The target is peptidyl-tRNA hydrolase from Methanolobus.

Target sequence: MKDMWEYKQVIVIPEDVEMSPGKLGVQVAHASITPILKNLNRFDEIKEWFDDGKQQKKVVLKIKNRSKLLNFRDKATDEGYICEVIRDAGRTEVEPGTITALGFFPMKSEDIDKLTKKLSLFS

Starting antibody Fv, numbered sequentially along each chain: VH: QVQLVQSGPEVKKPGASVKVSCKASGYDISKYALSWVRQAPGQGLEWLGWILQWVRLTNYAQKFQGRVTMTTDTSTSTASMELRSLRSDDTAVYYCARLIAYPTPTSSPNSDEWSAPWGQGTLVTVSS VL: DIQMTQSPVSLSASVGDRVTITCRASQSIGYDLNWYQQKPGRAPKLLIYYASRLQTGGPSRFSGRGSETEFSLTISSLQPEDFATYYCQQFDFLSSTFGQGTKLEIK

Predicted starting complex, target first:
Amino acid sequence: MKDMWEYKQVIVIPEDVEMSPGKLGVQVAHASITPILKNLNRFDEIKEWFDDGKQQKKVVLKIKNRSKLLNFRDKATDEGYICEVIRDAGRTEVEPGTITALGFFPMKSEDIDKLTKKLSLFS
Amino acid sequence: QVQLVQSGPEVKKPGASVKVSCKASGYDISKYALSWVRQAPGQGLEWLGWILQWVRLTNYAQKFQGRVTMTTDTSTSTASMELRSLRSDDTAVYYCARLIAYPTPTSSPNSDEWSAPWGQGTLVTVSS
Amino acid sequence: DIQMTQSPVSLSASVGDRVTITCRASQSIGYDLNWYQQKPGRAPKLLIYYASRLQTGGPSRFSGRGSETEFSLTISSLQPEDFATYYCQQFDFLSSTFGQGTKLEIK
Repeated sequence: MKDMWEYKQVIVIPEDVEMSPGKLGVQVAHASITPILKNLNRFDEIKEWFDDGKQQKKVVLKIKNRSKLLNFRDKATDEGYICEVIRDAGRTEVEPGTITALGFFPMKSEDIDKLTKKLSLFS
Repeated sequence: QVQLVQSGPEVKKPGASVKVSCKASGYDISKYALSWVRQAPGQGLEWLGWILQWVRLTNYAQKFQGRVTMTTDTSTSTASMELRSLRSDDTAVYYCARLIAYPTPTSSPNSDEWSAPWGQGTLVTVSS
Repeated sequence: DIQMTQSPVSLSASVGDRVTITCRASQSIGYDLNWYQQKPGRAPKLLIYYASRLQTGGPSRFSGRGSETEFSLTISSLQPEDFATYYCQQFDFLSSTFGQGTKLEIK
């Protein structure tokens, strides 16, 4: 199917951290851009996600808590995925350094789905 | 086959400048960051910086900020590093190296994109 | 600036030995750590990237472990061609720092 070849970026949010909609939006933005800025030498993959009419598709998923998010990060890293943990700078809602998101570098949907298929959409 | 071939050895006096070139073959030099690393005799490795053409970014180690300039010429597939105001402790072998692009589950298993080639090194000697 | 400290600075071992070299970062670097092997008169060669991933074509006797501030490189059964100097490297798009090196010599 065409969608399985489309590049997408997955972002995972821990449910045990309470965030206002605005704070959540900022943390998702950090999770989206940080993996890109740390992997700028991956020209073709960025272009497949971003350029030539591509819509930089993003999917936001949820995971029960920060401990499970870190375990998921470690699993993903061991399996060759590129991802970055996002920590809050210490605004009013959460403690400084609180883990707020995990952002993946964009890749083919079929490949990231193998890792993330048991996670639910953030709603 | 991905290769990086560097210019020959240089002998310079204190206060001069040196320009080391690095010719890439087998890949598009504009797509990958190219690092410069040096090694003084009997010493360890020291990073100088990297250049990435497609985003027109350079990033220099703070120790070399103001003394180093890195450039690329995509038409000749050649990168250059110029170090100015040379001192005797700049005597070293200078390497160019392509920054690592890691394979992922999406990656082709036989792609040269995942190699991390280094140039053969260029000895720069600074002496009076 | 991140400082990378390798231990030991040098070490003698015999063919067949299990060898472990460590690298400590002055602050957390996640998994942004590479290991290089360098033989005399040669350019360094990437061995391990992203703390634990063996470079394609690298010998399976090499393994990397660790995260954040504590990392190690292990050679499970030392071969004659493994006598070299080993460097850890912290790297991201912002900065890079090498450890001072560990020279591995034949006993």

All structures and effects described here come from computed predictions, not from measurements.

The first step combines VH Y102N/T104S with VL Y31N, and the predicted association with the target deteriorates sharply. In the starting design, the backbone of VH Tyr102 hydrogen-bonds to target Arg42, and VH Thr104 packs on target Ile82. VL Tyr31 lies against target Arg73 and Thr77 and hydrogen-bonds to Asp74. Every replacement shortens a side chain, so lost packing is a plausible cause, but the variant cannot be placed reliably on the target. The starting design remains the current lead.

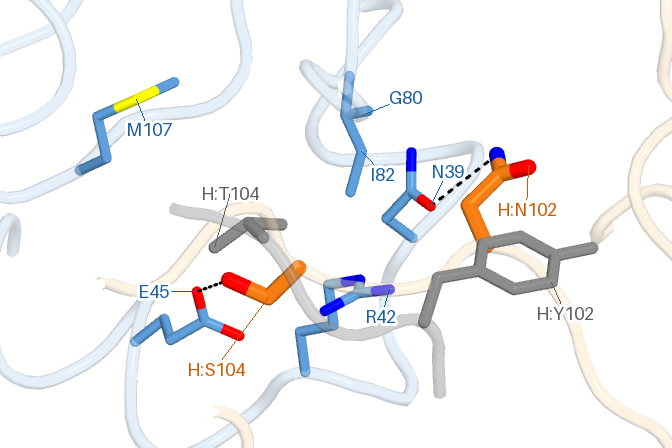
VH Y102N/T104S near target Arg42 and Ile82, with old side chains in gray, new ones in orange and target residues in blue. In every panel, a dashed line is a polar contact in that particular model; the text follows the consensus of the predictions, so the two can differ.

VH S107Y with VL R53L/F93T likely makes the antibody a looser binder than the current lead. VH Ser107 only grazes target Arg42, while VL Phe93 packs on target Leu37 and Lys38. VL Arg53 hydrogen-bonds to the target backbone at Thr77 and Tyr81, which a leucine side chain cannot do. That loss may matter, although the variant's position is too uncertain to tell, and it is set aside.

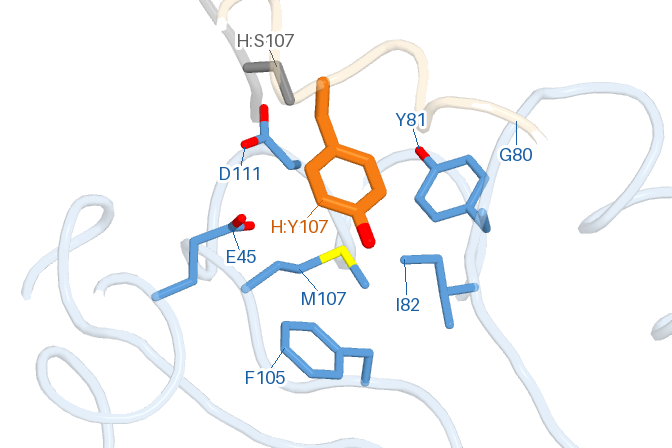
VH S107Y near target Tyr81, Ile82, Phe105 and Met107.

According to the structural model, VH Y102E decreases binding to the target. Tyr102, in CDR-H3, bonds to target Arg42 through its backbone, which glutamate could also do, so that contact does not explain the result. No dependable binding geometry emerges. The ring may help shape the loop, or a negative charge may be unwelcome here; the tyrosine stays.

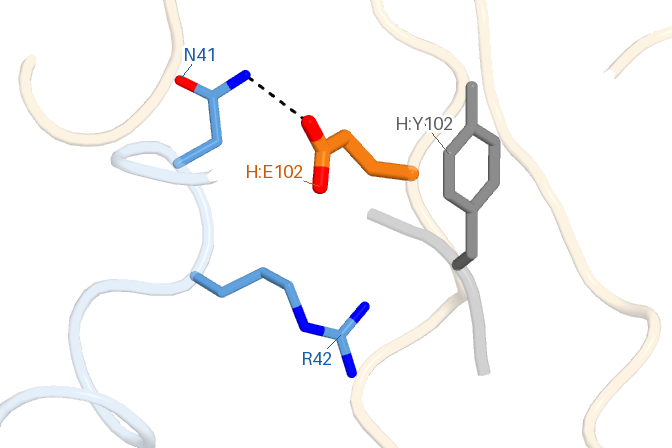
VH Y102E beside target Asn41 and Arg42.

With VH V55I/P105T and VL R53K, the modelled association deteriorates greatly. VH Val55 makes only marginal contact with target Leu40, but VH Pro105 rests on target Gly80, Tyr81, Met107 and Asp111. Threonine lacks proline's backbone-restraining ring, and lysine at VL 53 keeps the charge without arginine's broad hydrogen-bonding group. Either could contribute, but the new contacts are unresolved. The current lead is unchanged.

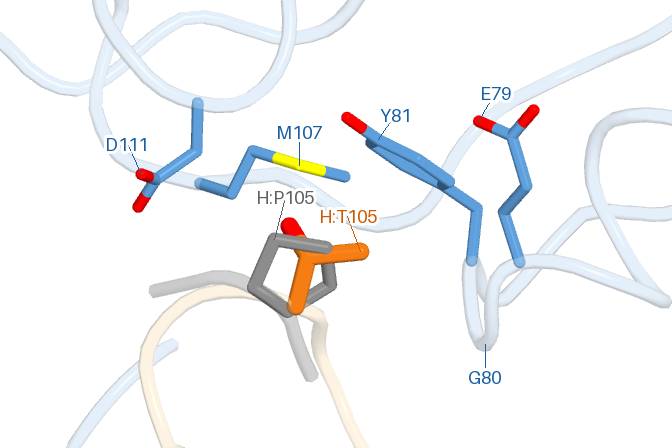
VH P105T near target Gly80, Tyr81, Met107 and Asp111.

VH A101K is predicted to make the antibody a tighter binder. Ala101, in CDR-H3, scarcely reaches target Asn41 and Arg42, whereas lysine packs on Asn41 and hydrogen-bonds to its backbone. Elsewhere, VL Asp92 gains a salt bridge to target Lys38, VH Lys31 loses its bridge to target Asp44, and VH Trp54 releases target Leu40 and Ile46. The longer reach probably helps, together with this resettling of the interface. The variant becomes the current lead.

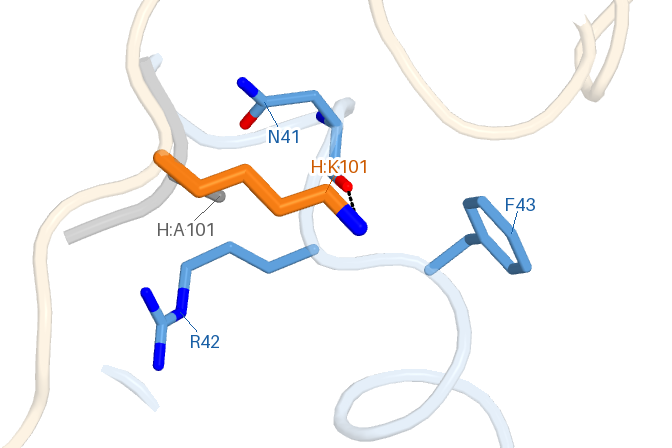
VH A101K beside target Asn41, Arg42 and Phe43.

In the model, VL D32Y leaves binding essentially unaffected. Asp32, in CDR-L1, forms a salt bridge with target Lys38 but sits near the like charge of target Glu84. Tyrosine packs on both and hydrogen-bonds to target Asn39 and Glu84. The new contacts and the relief of repulsion appear to roughly offset the lost bridge, and the replacement is not adopted at this step.

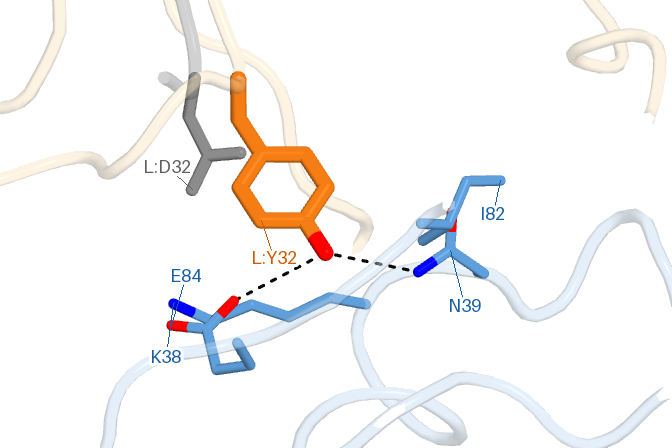
VL D32Y among target Lys38, Asn39 and Glu84.

With VH S30R/T106L, the predicted association weakens. Neither serine nor arginine at VH 30 keeps steady contact with the target. VH Thr106 now only brushes target Asp111 and Lys114, and leucine packs on Asp111. A hydrocarbon beside a carboxylate may hinder its hydration while offering no hydrogen bond, though the pair of replacements cannot be separated. Both are dropped.

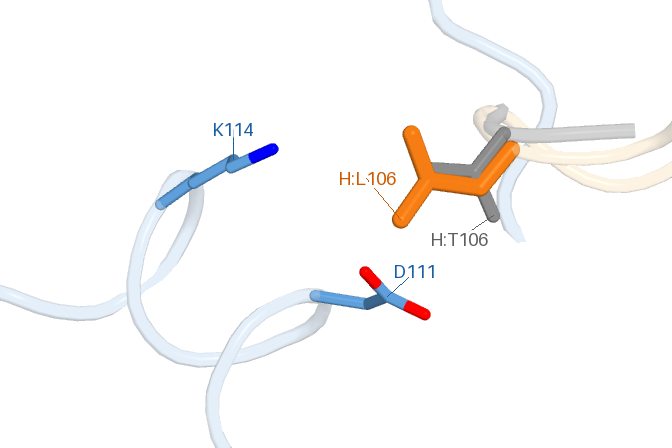
VH T106L near target Asp111 and Lys114.

VH K101V/Y102R/P105T likely gives a much looser binder than the current lead. VH Lys101 engages target Asn41, VH Tyr102 contacts target Arg42 and now packs on Ile82, and VH Pro105 covers target Gly80 and Tyr81. Removing a long polar side chain, an aromatic ring and a backbone restraint together may disorganize CDR-H3. The model finds no convincing placement, and the current lead stands.

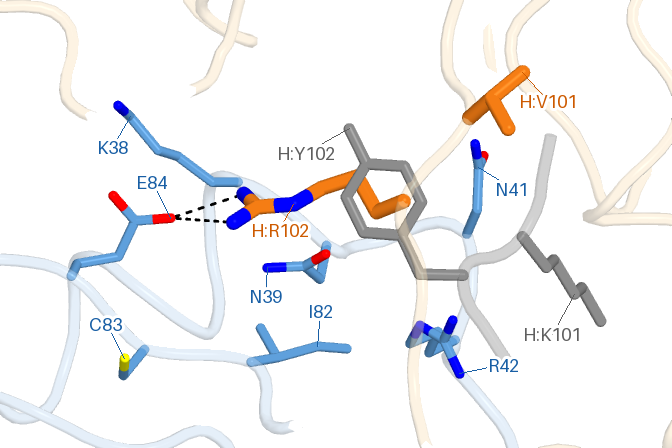
VH K101V/Y102R near target Asn41, Arg42 and Ile82.

According to the prediction, VH K31W greatly decreases binding. Lys31, in CDR-H1, by now only skims target Asn41 and Asp44, so its direct contacts do not account for so large an effect. A bulky indole might crowd this edge, or the positive charge might matter near the aspartate. The variant's own fit is unresolved, and lysine is retained.

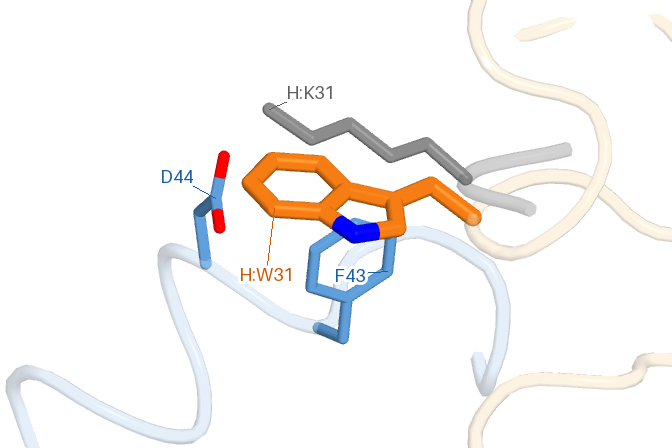
VH K31W laid onto the earlier design's pose, near target Phe43 and Asp44.

With VL D32N/R53N, the computed association falls off steeply. VL Asn32 gives up the salt bridge and hardly meets target Lys38 or Glu84. VL Arg53 bonds to the target backbone at Thr77 and Tyr81 and packs on Gly80, but asparagine keeps no steady contact there. VH Lys101 and VL Phe93 also lose packing on target Asn41. The short amides seem unable to span these gaps, and neither is kept.

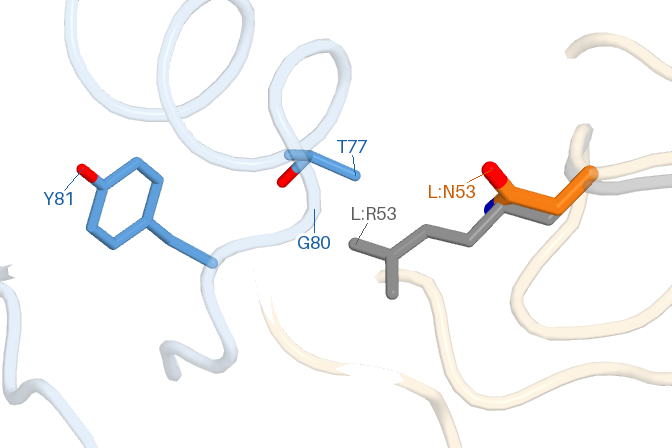
VL R53N near target Thr77, Gly80 and Tyr81.

VH W54Y with VL D32Y/F93M is expected to make a tighter binder. At VH 54, tryptophan packs on target Phe43 and Lys47; tyrosine keeps Phe43 and adds packing and a hydrogen bond with Asp44. VL Tyr32 again engages target Lys38, Asn39 and Glu84. VL Met93 covers target Lys38 through Asn41, as phenylalanine does, and adds a backbone-to-backbone hydrogen bond with Lys38, perhaps because its flexibility permits a closer approach. Since D32Y alone is neutral, the gain probably requires at least one of its companions. All three enter the current lead.

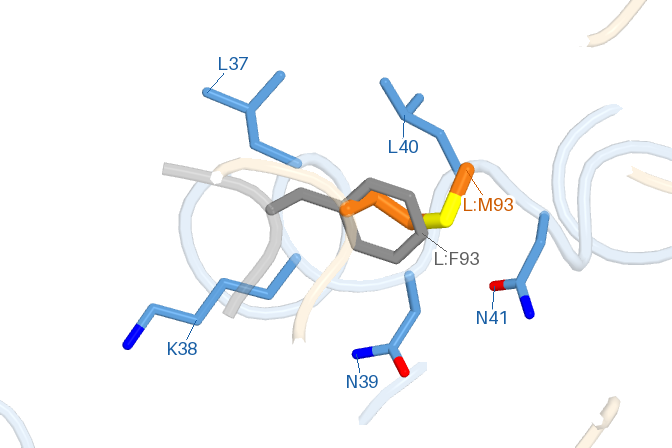
VL F93M along the target segment from Leu37 to Asn41.

The structural model suggests that VL Y31N leaves binding about the same. VL Tyr31 hydrogen-bonds to target Arg73 and Asp74 and packs on Arg73 and Thr77, while asparagine retains only the Thr77 packing. These tyrosine contacts thus appear dispensable here. That points toward the VH replacements as the source of the loss in the first step, although the background has since changed. The current lead keeps its tyrosine.

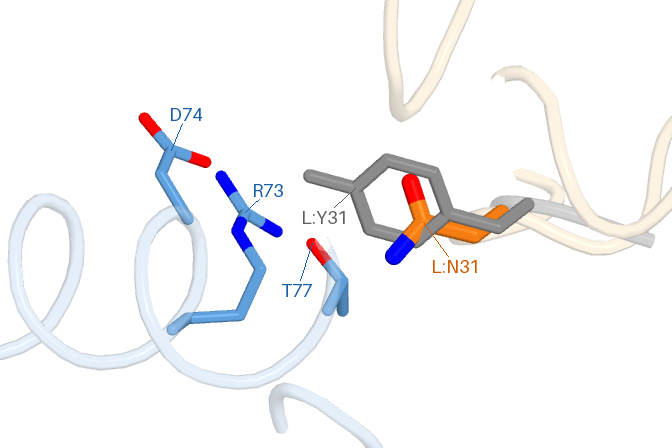
VL Y31N beside target Arg73, Asp74 and Thr77.

With VH L99P/T106S, the predicted association improves. VH 99 has no steady target contact as either residue, so any effect of proline is presumably on loop shape. VH Thr106 at this point packs on and hydrogen-bonds to target Asp111. Serine keeps that bond, packs on target Met107 and Lys108, and bonds to the Lys108 backbone. VH Thr104 and Pro105 gain packing on target Ile82 and Met107, respectively, suggesting a better-seated CDR-H3. Both replacements are carried forward.

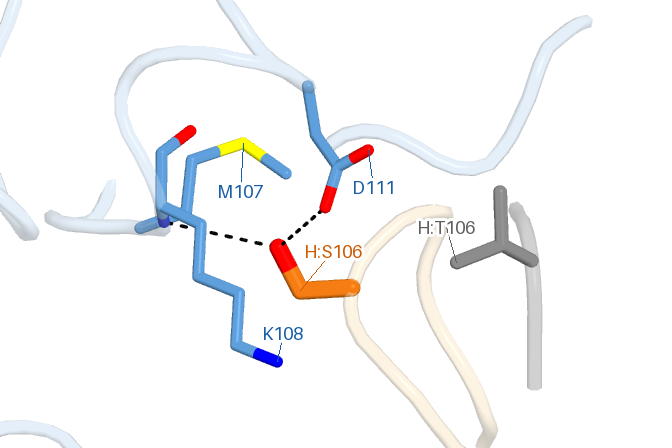
VH T106S near target Met107, Lys108 and Asp111, with the old binder laid onto the new pose.

VH Y54F/T104W with VL L94Y likely makes the antibody a far looser binder. VH Phe54 keeps target Phe43 but trades Asp44 for Lys47. VL Tyr94 bonds to the backbone of target Leu37 but loses the leucine's packing on Lys38. VH Trp104 spreads beyond Ile82 onto target Arg42, Glu45, Tyr81, Phe105 and Met107. Meanwhile VH Pro105 loses target Met107, and VH Ser106 loses its bond to target Lys108. The large ring may gain its contacts by displacing its neighbors. The variant is discarded.

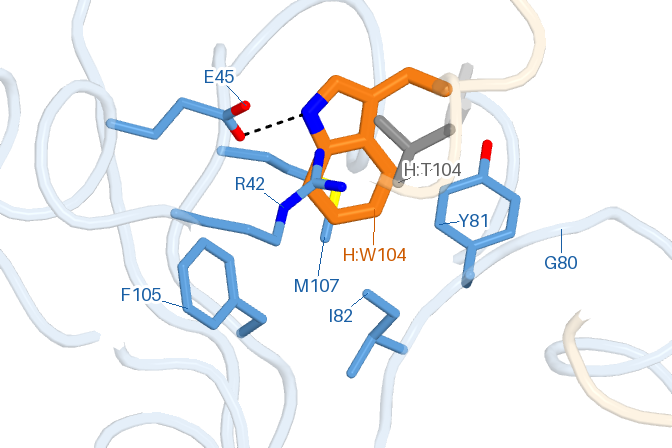
VH T104W among target Arg42, Glu45, Tyr81, Ile82, Phe105 and Met107.

In the model, VH V55D with VL Y31E/Y32W strongly decreases binding. VH Val55 packs on target Phe43, whereas aspartate makes no lasting contact. VL Glu31 hydrogen-bonds to target Thr77 but abandons Arg73 and Asp74, and VL Trp32 keeps the bond to target Glu84 while losing that to Asn39. Because asparagine is tolerated at VL 31, any penalty there more likely reflects negative charge near target Asp74 than the missing ring. None is adopted.

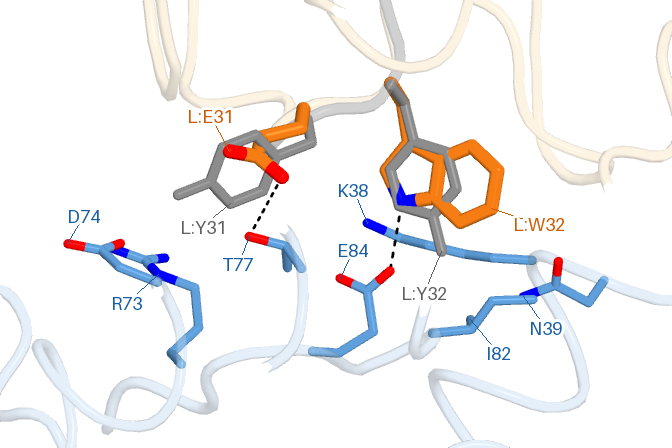
VL Y31E/Y32W near target Lys38, Asn39, Arg73, Asp74, Thr77 and Glu84.

With VH Y54Q/K101Q/E113D, the modelled association strengthens. VH Tyr54 by now only packs on target Phe43 and Asp44; glutamine keeps Phe43 and hydrogen-bonds to Asp44. VH Gln101 packs on target Arg42, as lysine now does, but without bringing a like charge. VH 113 has no steady contact either way, and VH Ser107 gains a hydrogen bond to target Arg42. Better polar matching is a plausible explanation, though no replacement is isolated. This variant becomes the current lead.

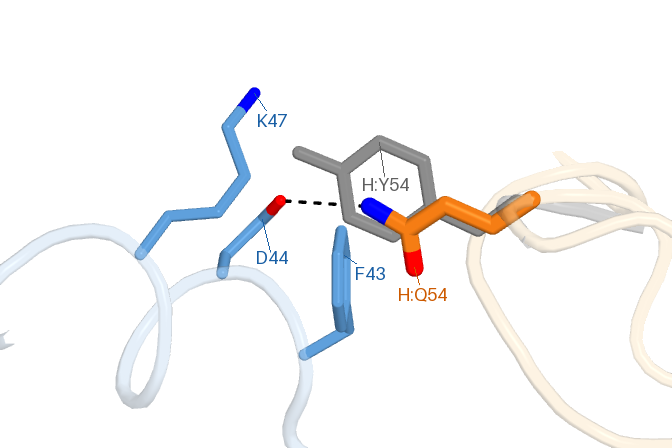
VH Y54Q near target Phe43, Asp44 and Lys47.

VH L57F with VL Y32F/R53K is predicted to give a much looser binder. VH Phe57 loses the leucine's faint contact with target Leu40. VL Phe32 still packs on target Lys38 and Glu84 but, lacking a hydroxyl, cannot bond to Asn39 or Glu84. VL Lys53 bonds to the target backbone at Thr77 and Asp78, leaving Gly80 and Tyr81. VH Gln101 and Ser107 also lose target Arg42. Even conservative replacements can apparently upset a polar network, and these are not kept.

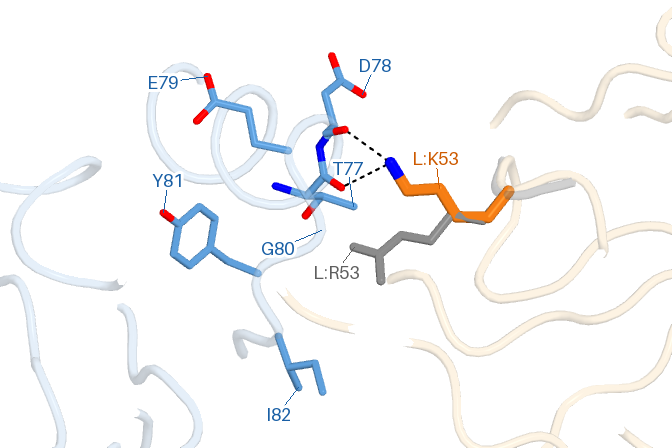
VL R53K near target Thr77, Asp78, Gly80 and Tyr81.

The best design overall is that of step 16, predicted to bind far better than the start, with a confidently modelled interface. It carries VH W54Q/L99P/A101Q/T106S/E113D and VL D32Y/F93M.

Final sequence: VH: QVQLVQSGPEVKKPGASVKVSCKASGYDISKYALSWVRQAPGQGLEWLGWILQQVRLTNYAQKFQGRVTMTTDTSTSTASMELRSLRSDDTAVYYCARPIQYPTPSSSPNSDDWSAPWGQGTLVTVSS VL: DIQMTQSPVSLSASVGDRVTITCRASQSIGYYLNWYQQKPGRAPKLLIYYASRLQTGGPSRFSGRGSETEFSLTISSLQPEDFATYYCQQFDMLSSTFGQGTKLEIK

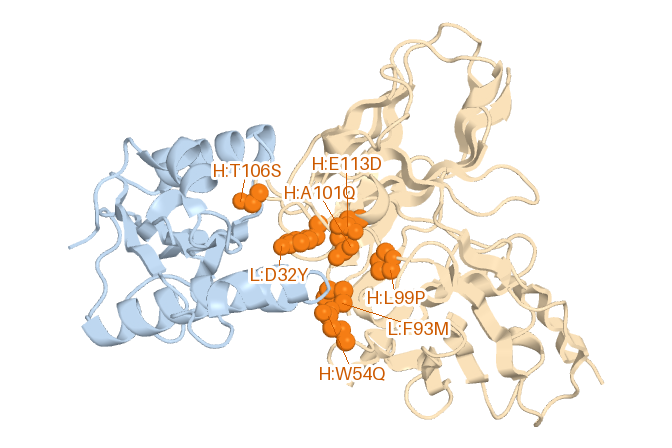
The whole final complex, with the target in pale blue, the binder in pale orange and side chains that differ from the start as orange spheres.

Along target Leu37 to Asp44, the predictions favor side chains that combine packing with hydrogen bonding. These include methionine at VL 93 against Lys38 to Asn41, tyrosine at VL 32 bridging Asn39 and Glu84, and glutamine at VH 54 beside Phe43 and Asp44, with nonpolar VH Val55 alongside. VH 101 suits a long polar residue, and VH 102 is best left as tyrosine. Across target Gly80 to Ile82 and Met107 to Asp111, they favor a compact CDR-H3 tip of Thr104, Pro105 and Ser106. Arginine at VL 53 suits the target backbone at Thr77 and Tyr81, while VL 31 accepts tyrosine or asparagine. Many of these preferences rest on combined replacements and remain tentative.

The clearest things to avoid are tryptophan at VH 31 and glutamate at VH 102, each unfavorable alone in the predictions. Less directly, the results argue against bulk at the CDR-H3 tip, acidic residues at VH 55 or VL 31, removal of the VL Tyr32 hydroxyl, and any shortening of VL Arg53.